Designing a minibinder for a THUMP domain

How can one small protein satisfy an exposed strand edge, a hydrophobic patch beside a helix, and a sheet face rich in arginine? This site presents all three. It lies on the THUMP domain of a probable tRNA sulfurtransferase from Geobacillus thermodenitrificans. All structures and binding effects described here are computed, not measured.

Target sequence: EPIIDKLKTVFGIHSFSLAMKCENDLAAIKETALAAVRQLPYKGKTFKVSARRVDKQFPYRSDELNHEVGAHILRQTEDLTVNVRQPDIDVRIEVRQDGTYVTCHD

Starting binder, 72 residues: QNFEEEVGNVRLIVRGNDHIIIRFLYDDGSEDIVVERAFDPVLTARRIARAFANLPGAKSATITVAPDDDHD

Backbone model:
Amino acid sequence: EPIIDKLKTVFGIHSFSLAMKCENDLAAIKETALAAVRQLPYKGKTFKVSARRVDKQFPYRSDELNHEVGAHILRQTEDLTVNVRQPDIDVRIEVRQDGTYVTCHD
Amino acid sequence: QNFEEEVGNVRLIVRGNDHIIIRFLYDDGSEDIVVERAFDPVLTARRIARAFANLPGAKSATITVAPDDDHD
Repeated sequence: EPIIDKLKTVFGIHSFSLAMKCENDLAAIKETALAAVRQLPYKGKTFKVSARRVDKQFPYRSDELNHEVGAHILRQTEDLTVNVRQPDIDVRIEVRQDGTYVTCHD
Repeated sequence: QNFEEEVGNVRLIVRGNDHIIIRFLYDDGSEDIVVERAFDPVLTARRIARAFANLPGAKSATITVAPDDDHD
């Protein structure tokens, strides 16, 4: 958190989010994304999942990740719905060679 | 375009111009990861590197400027 406070003093930052890191594994990604959403006041809001793959060896494509992770979040929450055009919460997933990074942008 | 440099205990890695991923490794072995967007990500990443070089309590940091290269 001292790092977060200092980041706020840097000119040029548009926005930032703490990321959660997990293994490059669909089950791990689902649980990490769910955990990230649960840290926010999500009830009554909408969301979408925006996945991208820097590591092209990962066996699921971005649209498959969006669907699988989105479905998992819906099944495990209440009073949270999907809006792909203007979501309140953008669940961003980036699969890289060294691991998967998950952020929520409110 | 792609390059790496070091500012104190901070390693700056430029591989694109879309967003910034910062990994802070603390002396106690814990880490924080921050993802951010900026109008000029490379310039902003250099500013972050200078601001964070040799901060007390931080063992090291890695700042990566990543591309927007989802080619599914």

The binder's fourth strand pairs with the target's backbone between His14 and Ala19, while its helix rests against the target's helix and its tail reaches target Arg52, Arg53 and Ser62. Every swap is made in the binder, and each design is built on and compared with the best design so far.

What does R47W/D70T do? Helix residue Arg47 lies against target Phe11 and hydrogen-bonds to its backbone, while Asp70 in the tail touches target Arg52 and bonds to Ser62. The pair is predicted to be neutral and is not kept. Trp47 meets target Val10 and Thr70 only grazes Arg52, so new packing may offset the lost hydrogen bonds.

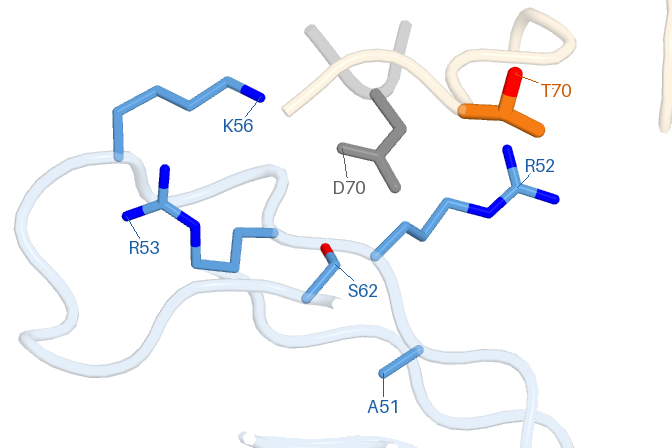
D70T near target Arg52, Arg53 and Ser62, with the old side chain gray, the new one orange and the target blue. These views use one predicted model apiece and draw its polar contacts as dashes; the text counts only contacts that most of the models share.

How does H19Q/F24M fare on the third strand? His19 hydrogen-bonds to target Glu94, and Phe24 rests on target Ile3. The prediction is neutral, so the starting design stays. Both replacements only brush the target, but binder Asp18 gains a salt bridge to target Arg96, which may compensate.

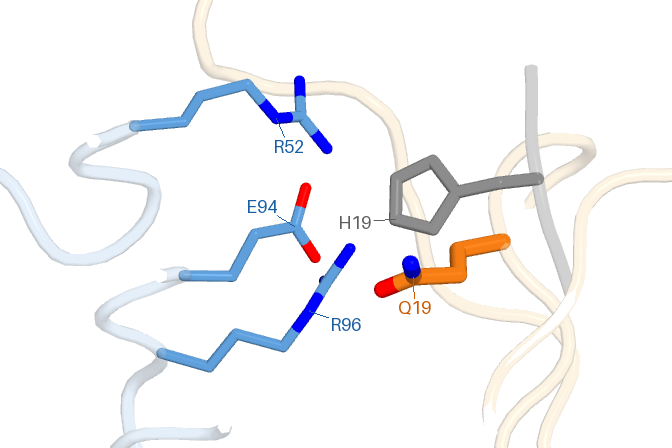
H19Q beside target Arg52, Glu94 and Arg96.

What comes of E36V/D70W? Glu36, on the fourth strand, lies against target Ile13 and Phe16, and Asp70 contacts target Arg52 and Ser62. This design is predicted to be strongly beneficial and becomes the best so far. Val36 keeps the same hydrophobic partners without bringing a charge to them, while Trp70 spreads over target Arg52, Val54 and Glu94. Either change could explain the gain.

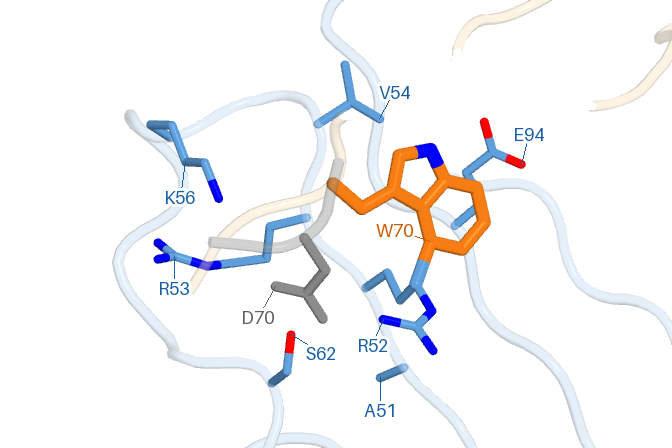
D70W among target Arg52, Val54, Ser62 and Glu94.

What about V34N/A66R? Val34 sits against target Leu7 and Phe16, and Ala66, on the fifth strand, just reaches target Arg96. The predicted effect is strongly deleterious, and the pair is dropped. Asn34 trades target Phe16 for Leu18, and Arg66 presses against target Arg96. A polar amide in greasy surroundings and repulsion between arginines are both plausible costs.

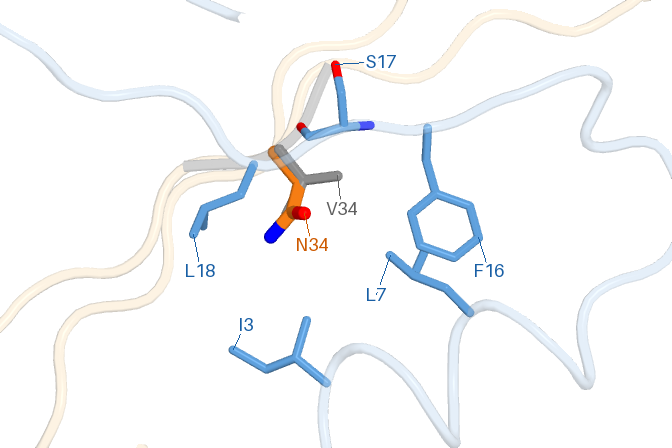
V34N with target Leu7, Phe16 and Leu18.

Does R37K matter? Arg37 pairs its backbone with target His14 and Ser15, and its charge lies near target Arg92. The swap is predicted to be neutral and is set aside. Lys37 preserves the pairing and still has a positive neighbour, now target Arg52, so the balance probably changes little.

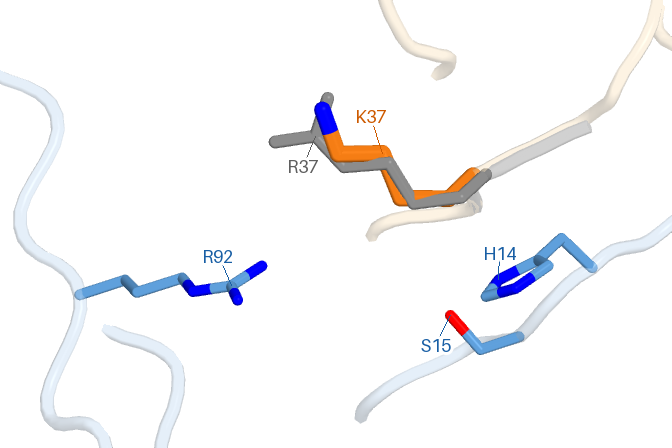
R37K beside target His14, Ser15 and Arg92.

What happens with V34L/D72Y? Val34 contacts target Leu7 and Phe16, while the terminal Asp72 forms a salt bridge with target Arg53 and hydrogen bonds with Ser62. Together the swaps are predicted to be strongly deleterious, and neither is kept. Leu34 touches target Leu18 instead, and Tyr72 finds no lasting partner. The cost could come from poorer hydrophobic fit, a released tail, or both.

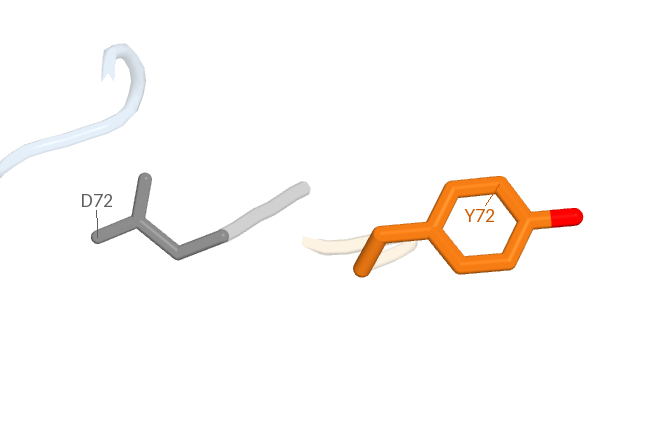
D72Y, with the old binder overlaid on the new pose and no target residue near enough to draw.

How does I33V/F52H compare? Ile33 pairs with target Ala19 and also touches Lys21 and Tyr101. Helix residue Phe52 covers target Ile3, Lys6 and Leu7. The design is predicted to be deleterious and is discarded. Val33 no longer reaches target Lys21, while His52 keeps its neighbours and bonds to the backbone of target Ile3. That bond may not repay the loss of hydrophobic surface at the two positions.

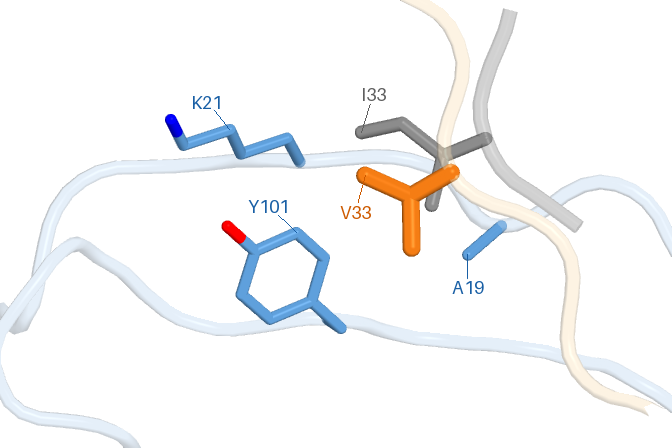
I33V next to target Ala19, Lys21 and Tyr101.

What follows from V35L/L55F? Val35 pairs with target Ser17 and touches Thr103, and loop residue Leu55 leans on target Lys6. The prediction is beneficial, and both swaps carry forward. Leu35 adds target Ala19 and Tyr101, and Phe55 adds target Pro2 and Ile3. The larger side chains probably cover more surface, although binder Ile48 loses target Leu7 and Val10.

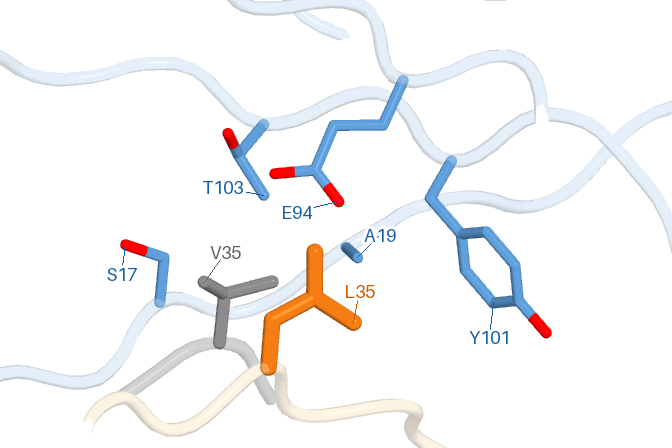
V35L with target Ser17, Ala19, Tyr101 and Thr103.

What does A58V change? Loop residue Ala58 has no consistent contact with the target. The swap is predicted to be beneficial and joins the best design so far. Val58 only skims target Ile3, which binder Tyr26 now touches again. Valine may help settle its neighbours, but its own contact hardly explains the gain.

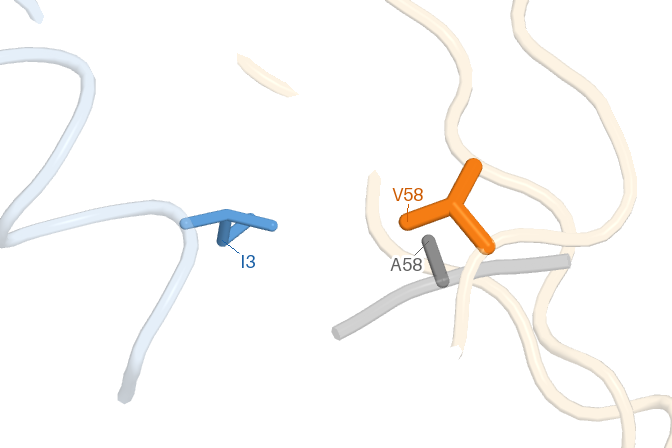
A58V near target Ile3.

How does H19T/H71E turn out? His19 now rests on and hydrogen-bonds to target Arg96. In the tail, His71 pairs with the backbone of target Arg53 and touches Val54 and Lys56. The pair is predicted to be beneficial and is retained. Thr19 and Glu71 keep those contacts, and binder Ile21 regains target Arg96. Glutamate may suit the positive surroundings, though it forms no salt bridge and its share of the gain is unknown.

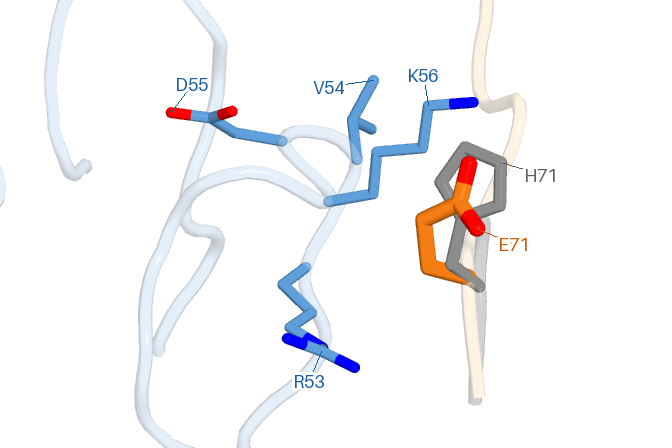
H71E alongside target Arg53, Val54 and Lys56.

What is the effect of D68V/W70Y? Asp68 forms a salt bridge with target Arg96, and Trp70 lies across target Arg52, Arg53, Val54 and Glu94. The predicted effect is deleterious, so both old residues stay. Val68 makes no stable contact, Tyr70 touches only target Lys56, and binder Glu71 loses its backbone pairing. The tail seems to slip, and either swap could be responsible.

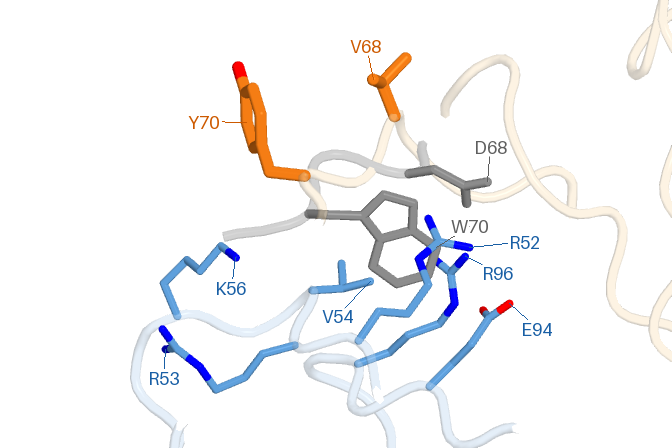
D68V/W70Y with target Arg52, Val54, Lys56 and Arg96.

Where does I21Y/D72A lead? Ile21, on the third strand, lies against target Arg96 and Tyr101, while Asp72 holds target Arg53 and Ser62. This design is predicted to be strongly deleterious and is dropped. Tyr21 adds hydrogen bonds to target Glu94 and Arg96, but Ala72 cannot make aspartate's polar contacts, and binder Asp68 loses its salt bridge. Those losses may outweigh the new bonds.

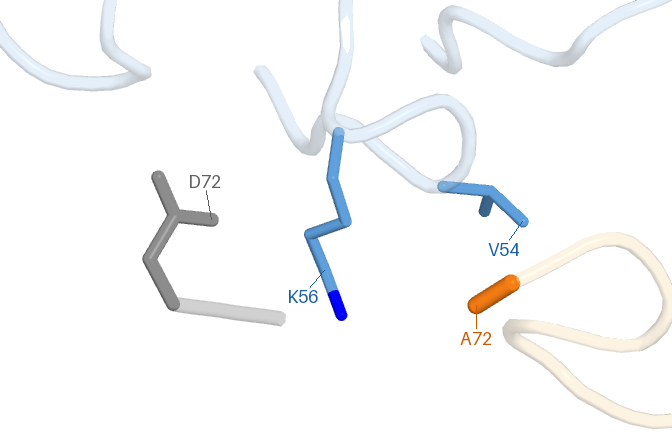
D72A near target Val54 and Lys56, with the old binder overlaid on the new pose.

What does L35D do? Leu35 pairs with target Ser17 and nestles against Tyr101 and Thr103. The prediction is strongly deleterious, and leucine stays. Asp35 keeps the pairing and bonds to target His105 but leaves Tyr101, and binder Ile21 and Ile33 also lose packing. A carboxylate is costly to take out of water and probably disrupts this hydrophobic cluster.

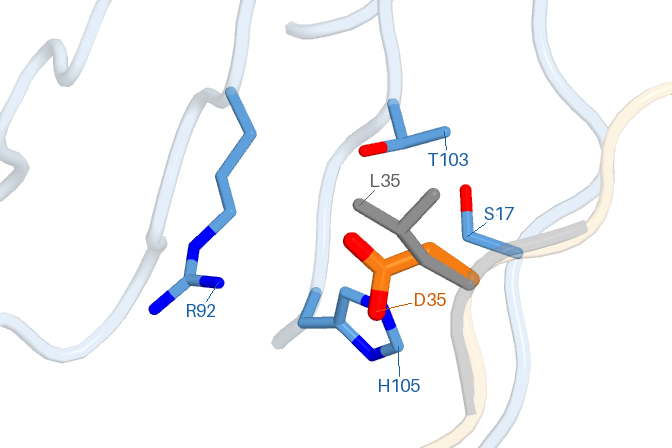
L35D with target Ser17, Thr103 and His105, with the old binder overlaid on the new pose.

And I21M? Ile21 contacts target Arg96 and Tyr101. This swap alone is predicted to be strongly deleterious and is not kept. Met21 has the same partners, but binder Leu35 loses target Tyr101, and binder Pro67 and Asp68 lose their bonds to target Arg96. Compact, branched isoleucine may organise its neighbours in a way that methionine, and perhaps tyrosine, cannot.

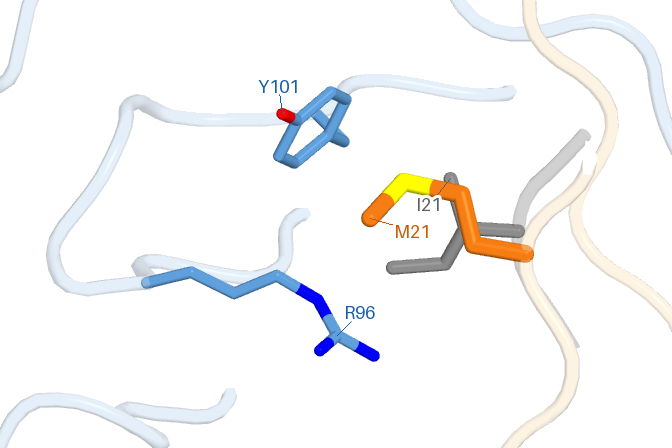
I21M against target Arg96 and Tyr101.

How does I13E/R37K fare? Binder Ile13, on the second strand, has no regular target partner, and Arg37 pairs with target His14 and Ser15. The result is predicted to be neutral, leaving the best design so far unchanged. Glu13 stays out of the interface, and Lys37 again keeps the backbone bonds, which probably matter more than the choice of positive side chain.

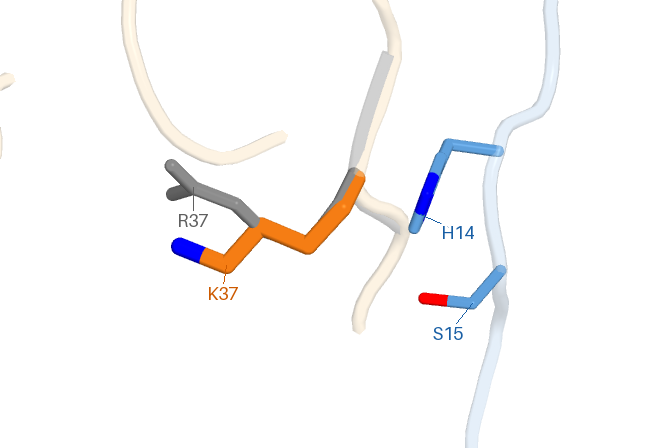
R37K beside target His14 and Ser15.

What comes of I48V/D69E? Helix residue Ile48 touches target Ile13, and Asp69 in the tail grazes target Arg53 and Val54. The pair is predicted to be neutral and is not adopted. Val48 lightly contacts target Leu7, Val10 and Ile13, while Glu69 remains peripheral, suggesting that both positions tolerate conservative swaps.

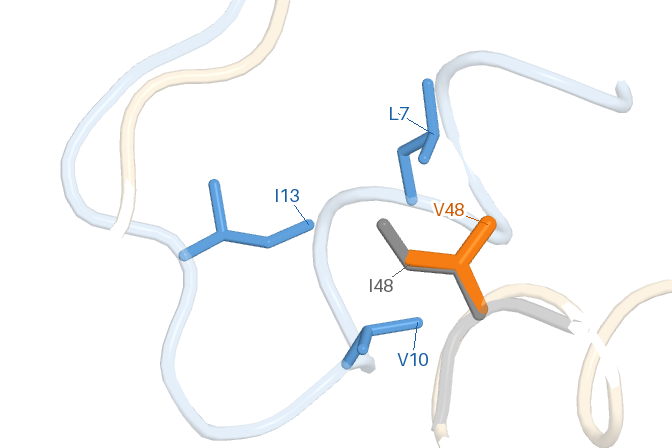
I48V near target Leu7, Val10 and Ile13.

The best design overall carries H19T/V35L/E36V/L55F/A58V/D70W/H71E. Together these swaps are predicted to be strongly beneficial relative to the start, and the interface is modelled with confidence.

Final sequence: QNFEEEVGNVRLIVRGNDTIIIRFLYDDGSEDIVLVRAFDPVLTARRIARAFANFPGVKSATITVAPDDWED

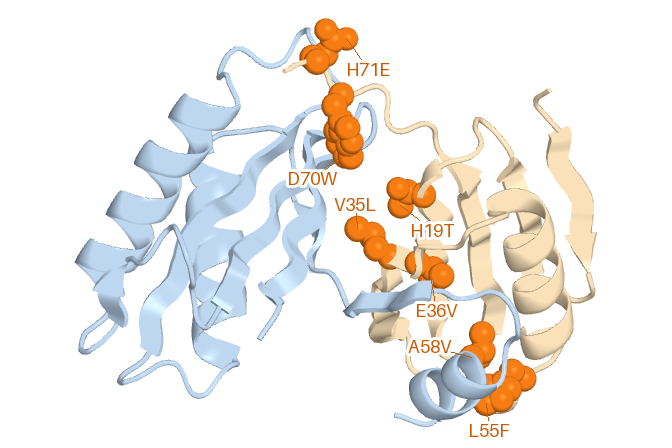
The whole final complex, with the target pale blue, the binder pale orange and side chains that differ from the start as orange spheres.

The predictions favor a binder whose positions 33, 35 and 37 pair with the target's strand edge, supported by hydrophobic side chains on both faces. On one face, binder Val34 and Val36 fit target Leu7, Ile13 and Phe16. On the other, binder Ile21, Ile33 and Leu35 gather around target Tyr101. Against the target's helix, the favored set is phenylalanine at binder positions 52 and 55, with valine at 58.

Along the target's basic surface, the predictions favor an acidic tail with one broad aromatic ring: binder Asp68 at target Arg96, Trp70 over target Arg52 and Val54, Glu71 along target Arg53, and Asp72 at target Arg53 and Ser62. Aspartate at binder position 35 and methionine at 21 are the clearest things to avoid. Paired swaps also caution against replacing Val34 or Asp72, or placing an arginine at binder position 66. Extra hydrogen bonds do not appear to make up for lost packing and salt bridges.